# Substitutions in a minibinder against a PilZ domain-containing protein

The surface covered by the binder consisted mostly of β-strands, where exposed backbone groups and hydrophobic side chains lay among several arginines. It belonged to the target, a PilZ domain-containing protein from Mycobacteriaceae.

Target sequence: MTTSEKVSETEAEASEIAGESNGQEADAQAIVKRFVVTSHGGYRTRLAIPGVGPFSVVMVSTSEITAQDVPFQGNAVCQVHNVVPENGGVRVRGFIDFGADIRVQLAVFVA

Starting binder, 63 residues: SEEEKEELAEKRIEEVEDKYQIALSLEEAQRIITAWKKGEPLSEKEIKELIKDKPPVIRDLNN

Backbone model:
């Protein structure tokens, strides 16, 4: 059954259409990958991840990493701005608040 | 049209990201886009020079 989209201005509780939207989705194993990016300021890149499609649910976190690839809290603010899934990968825009290239990780979770 | 130019410029950037597996800084991406929009796209040699010192994105760090 196709439930008609509620276009009304009321943010009615209908956002939680009964039945199917419970938290009992399969607990299938998620994809977890870590990538190293070396850049500064605003940047963009593509992360190749087999199995991703344009409607995959993807989350990305970021942190500075040591030469041994260990995350640490540095003084550079690191941000993820855009996460755009596509077939076989994810395009990301991020920001590294530092005046020269440093190493950060992008940690990717695909549900 | 301007929309068509913008779509092609975006595709050009994506091609560079795909081919070289690098993260492009805002300045590098803008340089590529600007040249493309002017009808004078950067050659492969010019792109390689632009990114010559950039390490590739490293994948699948083991935890």
């Amino acid at each position: 059954m196709t439930t008609s989209e509620k276009v009304s201005e009321t943010e009615a509780e209908a956002s939680e259409i009964a039945g199917e939207s419970n938290g009992q989705e399969a607990d299938a194993q998620a994809i977890v990958k870590r990538f190293v990016v070396t850049s500064h300021g605003g940047y963009r890149t593509r992360l190749a991840i087999p199995g991703v499609g344009p409607f995959s649910v993807v989350m990305v976190s970021t942190s500075e990493i040591t030469a041994q690839d260990v995350p640490f809290q540095g003084n550079a603010v690191c941000q993820v701005h855009n996460v755009v899934p596509e077939n076989g990968g994810v395009r990301v825009r991020g920001f590294i608040d530092f005046g020269a290239d440093i190493r950060v990780q992008l940690a990717v979770f695909v549900a | 049209s301007e929309e068509e130019k913008e779509e092609l410029a975006e595709k050009r950037i994506e091609e560079v990201e795909d081919k070289y597996q690098i993260a492009l800084s805002l300045e590098e991406a803008q340089r590529i886009i600007t040249a493309w929009k002017k009808g004078e796209p950067l050659s492969e040699k010019e792109i390689k020079e632009l990114i010559k010192d950039k390490p590739p994105v490293i994948r699948d760090l083991n935890n």

All structures, and all gains or losses in binding described here, were computational estimates rather than measurements.

In the starting model, acidic residues on the binder's first helix faced target R44 and R91. A central loop leading into the second helix made backbone hydrogen bonds with target G42, R44 and T45, while the binder's C-terminal tail ran along target R34 to T38. Each design was made from, and compared with, the best sequence up to that point, called the parent sequence.

## The tail and the strand around target R44

The first design carried L26→D + L61→K. Binder L26, in the second helix, had rested against target G42 and shared a backbone hydrogen bond with it, while L61 in the tail had touched target R34 and D69. The variant's predicted engagement with the target faded sharply. No reliable bound structure emerged, and this design alone could not show which substitution was responsible.

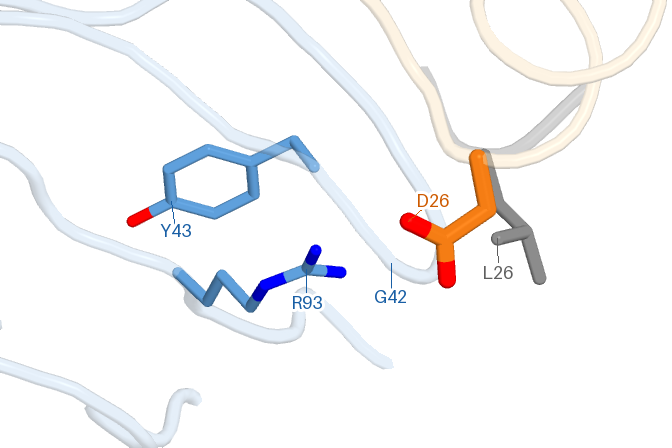
L26→D overlaid on the parent's pose, with the old side chain in gray, the new one in orange and target G42, Y43 and R93 in blue. These views use one predicted model apiece and draw its polar contacts as dashes; the description keeps to bonds found in a majority of the models.

L61→Y placed an aromatic ring at the tail position that had touched target R34 and D69. This variant of the binder lost much of its predicted affinity and could not be placed on the target with confidence. Tyrosine may have been too bulky or too polar for the space that leucine occupied.

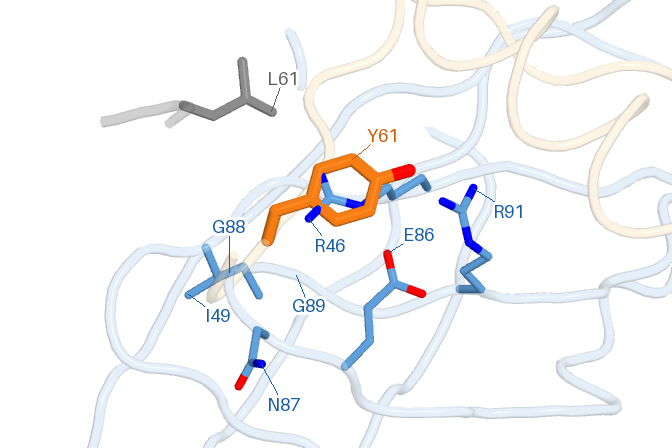
L61→Y overlaid on the parent's pose, with target residues including R46, I49, E86 and R91.

E14→R + L24→A altered a glutamate that had formed a salt bridge with target R91 and a leucine whose backbone had bonded to that of target R44. In terms of predicted binding, the pair made the binder far inferior to the parent sequence. Its position on the target became uncertain. Repulsion from target R91 and a less well supported central loop were both plausible causes, but they were not separated.

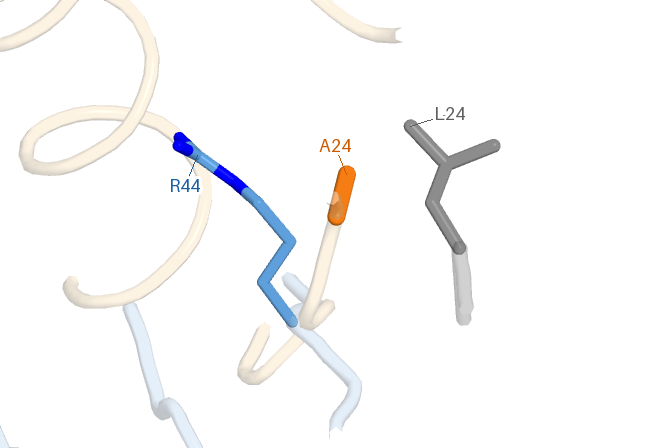
L24→A overlaid on the parent's pose, with target R44.

N62→L changed a tail residue that had no consistent contact with the target. After this substitution, the binder was expected to bind far more loosely, and no dependable complex was obtained. The parent's contacts did not explain the loss.

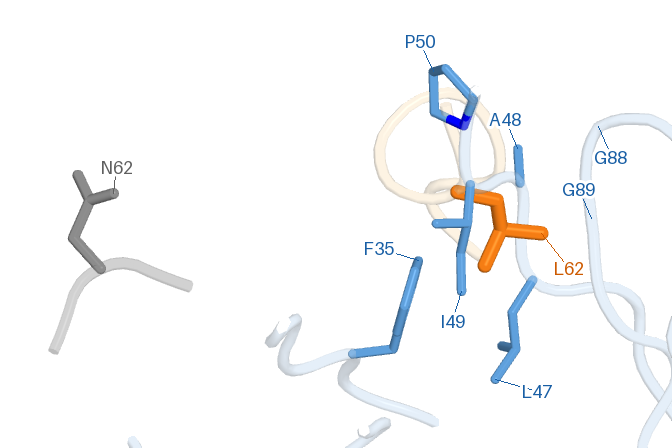
N62→L overlaid on the parent's pose, with target residues including F35, L47, A48 and I49.

L26→D was then made alone, at the position lying against target G42. The computed verdict on binding was an improvement, and this design became the parent sequence. D26 kept both the backbone hydrogen bond and the close contact with target G42. An acidic side chain may have suited the arginine-rich surface better than leucine, although it formed no salt bridge here. The result also implicated L61→K, alone or in combination, in the first design's loss.

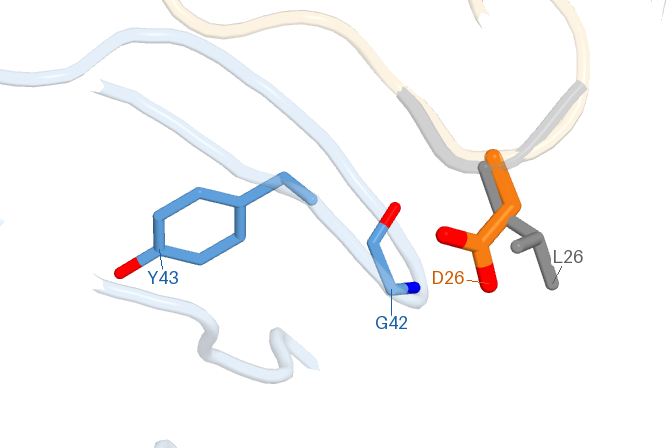
L26→D beside target G42 and Y43.

I13→W enlarged a first-helix residue that had leaned against target R44. The variant's engagement with the target was predicted to fade steeply, leaving no well-defined binding mode. Isoleucine could plausibly lie along the aliphatic part of the arginine, whereas the much larger indole ring may have crowded it.

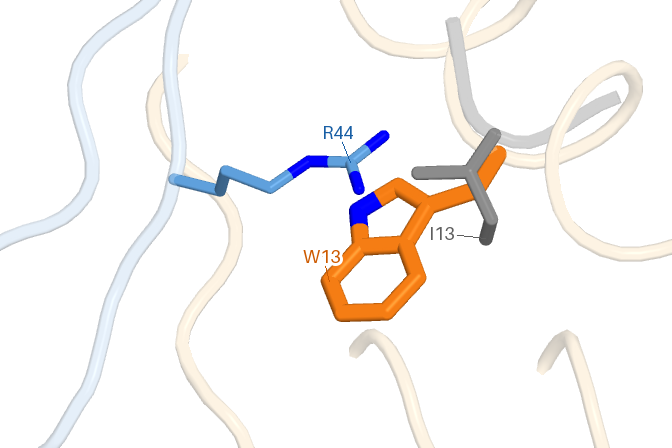
I13→W beside target R44.

## The tail and the margins of the interface

L61→Q replaced a leucine that, in the current parent sequence, touched target R34, V36 and D69 and made a backbone hydrogen bond with target R34. The variant lost a large part of its modelled affinity, and its contacts could not be assigned reliably. Together with the tyrosine result, and less directly the lysine result, this suggested that these parents needed a medium-sized aliphatic side chain at position 61.

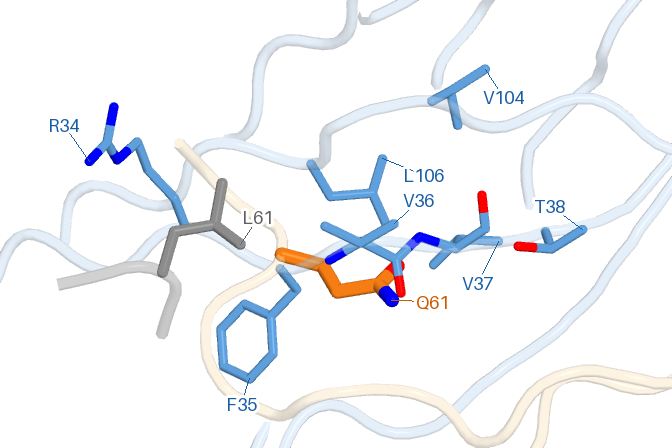
L61→Q overlaid on the parent's pose, with target residues including R34, F35, V36 and V37.

S25→Y put a large ring on a central-loop residue that had only grazed target S39, G42 and Y43. For binding the target, it was predicted to make the binder much poorer than the parent sequence. No convincing bound arrangement was found. The loop ran close to the target backbone and perhaps had room only for a small residue here.

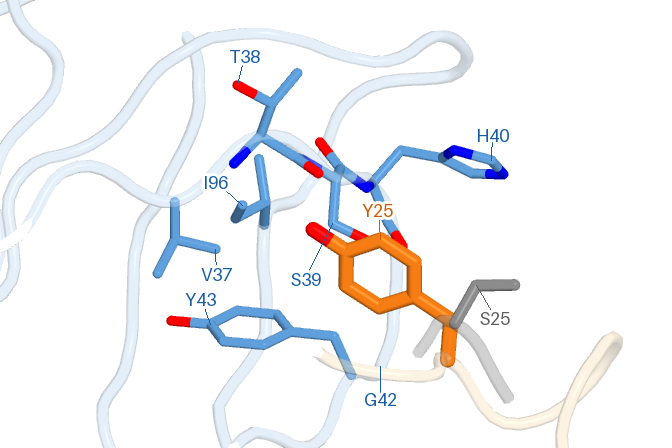
S25→Y overlaid on the parent's pose, with target residues including S39, H40, G42 and Y43.

D60→Q removed the charge from a tail residue that formed a salt bridge with target K33 in the parent. After the substitution, the binder was predicted to bind more tightly, and Q60 was carried forward. The glutamine made a backbone hydrogen bond with target R34, lay against target R34 and V36, and hydrogen-bonded to target D69. Binder L61 meanwhile gave up its packing against these residues, so the tail appeared to have shifted. A longer, neutral amide probably suited this site because it could donate a hydrogen bond to target D69, which an aspartate would repel.

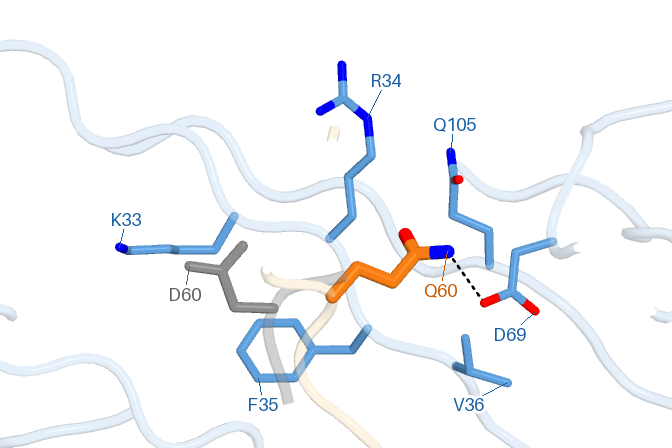
D60→Q with target K33, R34, F35, V36, D69 and Q105.

R12→Q neutralized a first-helix residue that made no lasting contact with the target. Computed binding was judged improved, and the design became the parent sequence. Q12 also stayed clear of the target, although binder A23 gained a contact with target Y43. No direct contact at position 12 accounted for the gain, but less positive charge may have eased the approach to a basic surface.

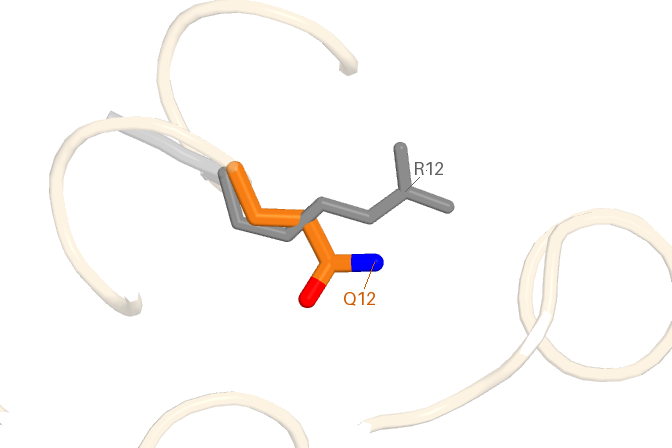
R12→Q, with no target residue close enough to be drawn.

## The central loop and its flanking contacts

A23→G + P55→V changed the alanine touching target Y43 and a tail proline resting on target T38. The variant's modelled engagement with the target fell away sharply, and no trustworthy complex remained. Either substitution could have made its loop more flexible, and the pair alone did not distinguish them.

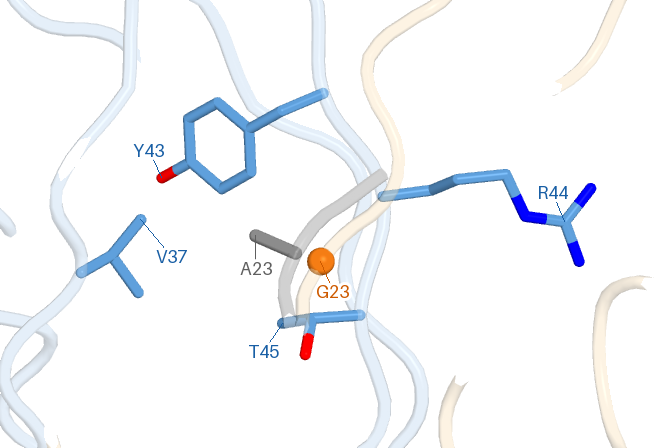
A23→G overlaid on the parent's pose, with target V37, Y43, R44 and T45.

I22→N introduced a polar side chain at a residue whose backbone had hydrogen-bonded to target T45. The variant was predicted to lose affinity heavily and had no settled position on the target. Because the original contact used the backbone, the hydrophobic side chain may have served to hold the loop in shape.

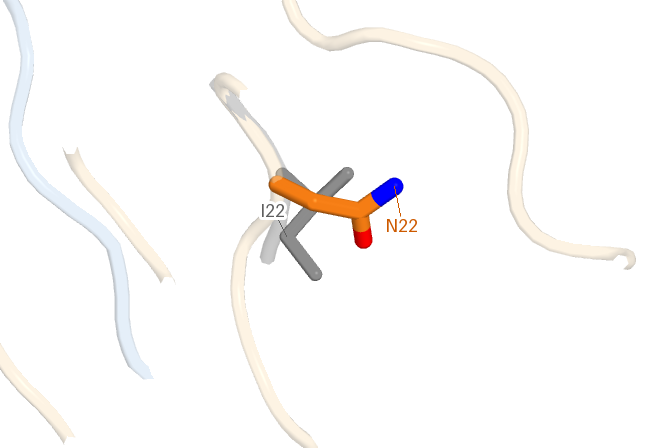
I22→N overlaid on the parent's pose, with no target residue close enough to be drawn.

A23→G, made alone, removed the methyl group from the residue next to target Y43. In terms of computed binding, it left the binder far inferior to the parent sequence. G23 made a backbone hydrogen bond to target S39 but no longer touched target Y43. Lost packing and added flexibility probably outweighed the new bond, and this substitution was enough to account for the earlier paired loss.

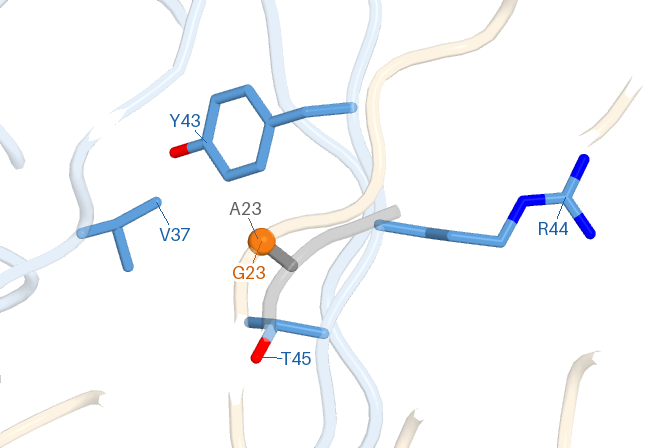
A23→G with target V37, Y43, R44 and T45.

E10→R + A23→L reversed a charge that had paired with target R44 and enlarged the alanine beside target Y43. After these substitutions, the binder was expected to bind much more loosely, with no clear placement on the target. Charge repulsion, crowding at position 23 or both could have been responsible.

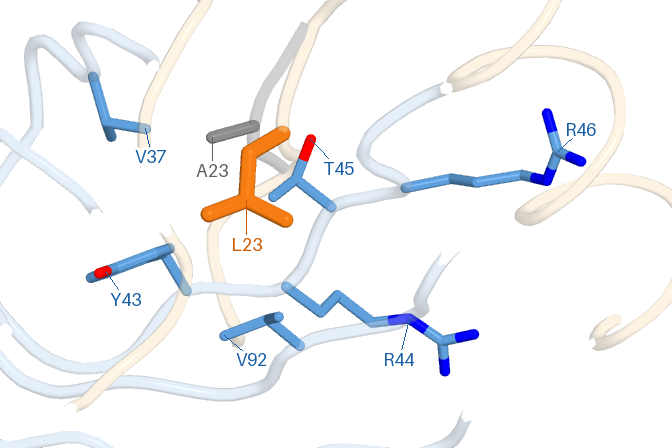
A23→L overlaid on the parent's pose, with target V37, Y43, R44, T45, R46 and V92.

I22→V + P55→V placed valine at the residues that met target T45 and T38, respectively. The predicted verdict was improved binding, and both substitutions entered the parent sequence. V22 retained the backbone hydrogen bond to target T45, and V55 still lay against target T38. These unchanged contacts did not explain the gain, and neither substitution could be credited alone. Valine may have preserved the hydrophobic character that asparagine lacked at position 22 while favoring an extended backbone at position 55.

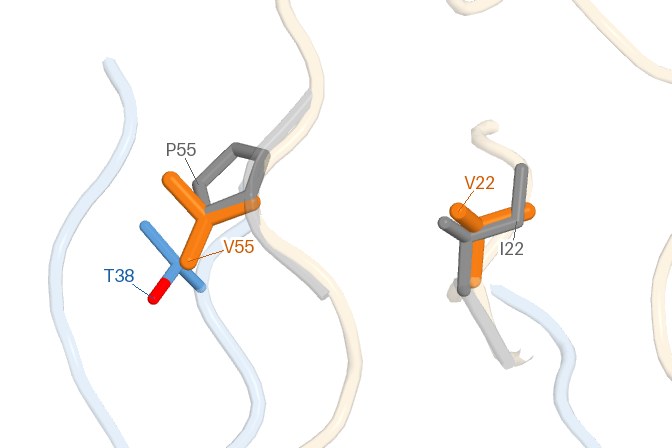
I22→V + P55→V with target T38.

L24→K put a positive charge on the residue whose backbone paired with target R44. The variant's expected engagement with the target weakened greatly, and its bound geometry was unresolved. Lysine may have been repelled by the arginine. Leucine may also have braced the loop, which would fit the earlier design containing L24→A.

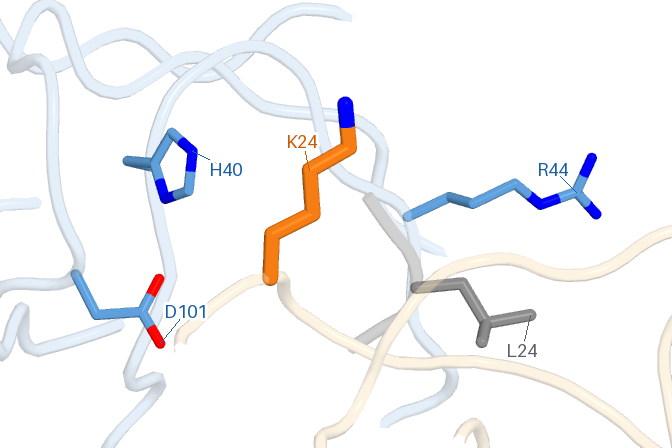
L24→K overlaid on the parent's pose, with target H40, R44 and D101.

## The arginine patch and the strand around target V36

E17→D shortened a first-helix side chain that had touched target R44 and T45 and formed salt bridges with target R44 and R91. The variant lost much of its computed affinity. D17 still reached target T45 and R91 but not R44, and binder E10 also lost its salt bridge to that arginine. Target R44 instead met binder D26 and A29, while binder D18 was no longer close to the like charge of target E86. These changes did not appear to compensate, suggesting that glutamate's length was needed to span both arginines.

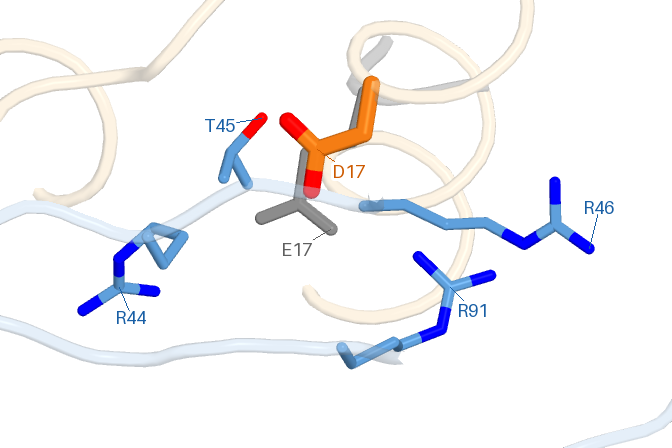
E17→D with target R44, T45, R46 and R91.

A29→M lengthened a second-helix residue that had only brushed target R44. In predicted binding, it made the binder inferior to the parent sequence, though less severely than the other losses. M29 settled against target R44, but the salt bridge between binder E14 and target R91 disappeared. The added bulk may have disturbed the first helix's charge pairing.

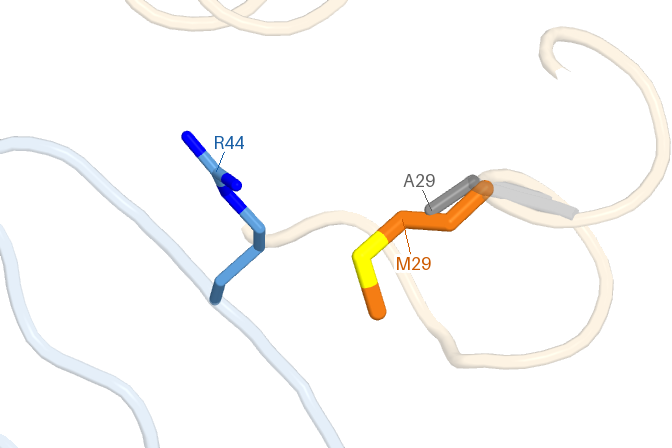
A29→M beside target R44.

I58→W enlarged a tail residue whose backbone had hydrogen-bonded to that of target V36. After the substitution, the binder was predicted to bind far more loosely, and no credible complex was obtained. A β-branched isoleucine probably suited the strand-like pairing, whereas tryptophan may have obstructed it.

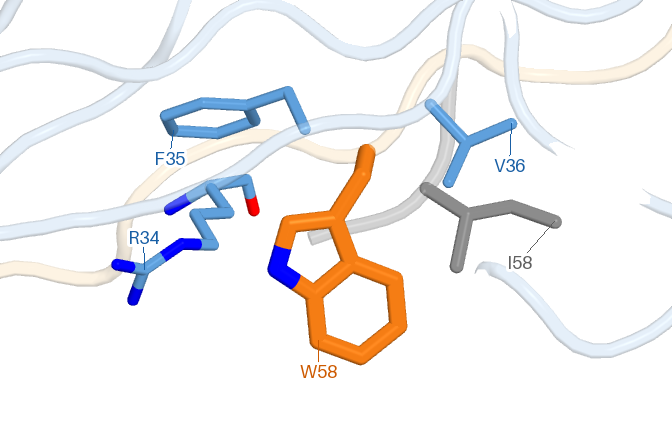
I58→W overlaid on the parent's pose, with target R34, F35 and V36.

## The interface as a whole

The best design in the series carried R12→Q + I22→V + L26→D + P55→V + D60→Q. Its predicted binding was far better than that of the starting binder, and its interface was modelled with confidence.

Final binder: SEEEKEELAEKQIEEVEDKYQVALSDEEAQRIITAWKKGEPLSEKEIKELIKDKVPVIRQLNN

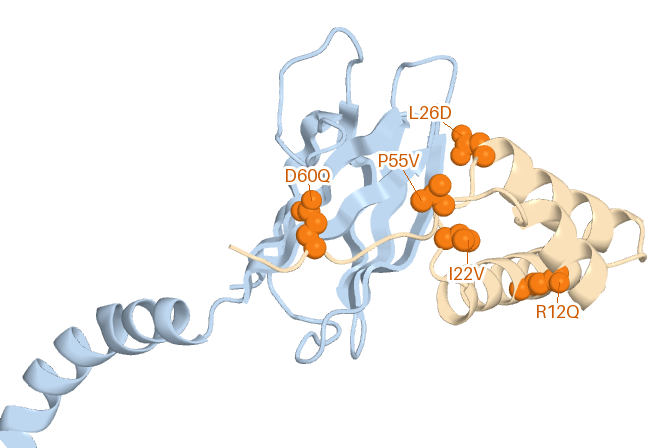
The whole final complex, with the target in pale blue, the binder in pale orange and the side chains that differ from the start as orange spheres.

On the binder's first helix, the predictions favored an acidic face, with E10, E14, E17 and D18 together pairing with target R44, R46 and R91. Position 17 needed the reach of glutamate, and isoleucine was preferred to tryptophan at position 13. Nearby, the predictions favored neutral glutamine at 12, aspartate at 26 and a small residue at 29.

In the central loop, they favored backbone hydrogen bonding to the target, with aliphatic side chains at binder positions 22 and 24, alanine at 23 against target Y43, and serine over tyrosine at 25. In the tail, the preferred design laid β-branched V55, V57 and I58 along target F35 to T38, with Q60 engaging target R34, V36 and D69. It retained L61 and N62, although alternatives were examined only before Q60 was introduced.

The predictions disfavored large aromatic residues at binder positions 13, 25, 58 and 61, glycine at 23, asparagine at 22 and a shortened acid at 17. Every design that added positive charge at the interface also fared much worse, though only L24→K tested this alone. Overall, they favored a binder that met the target's arginines with acidic side chains and followed its strands with compact, mostly aliphatic ones.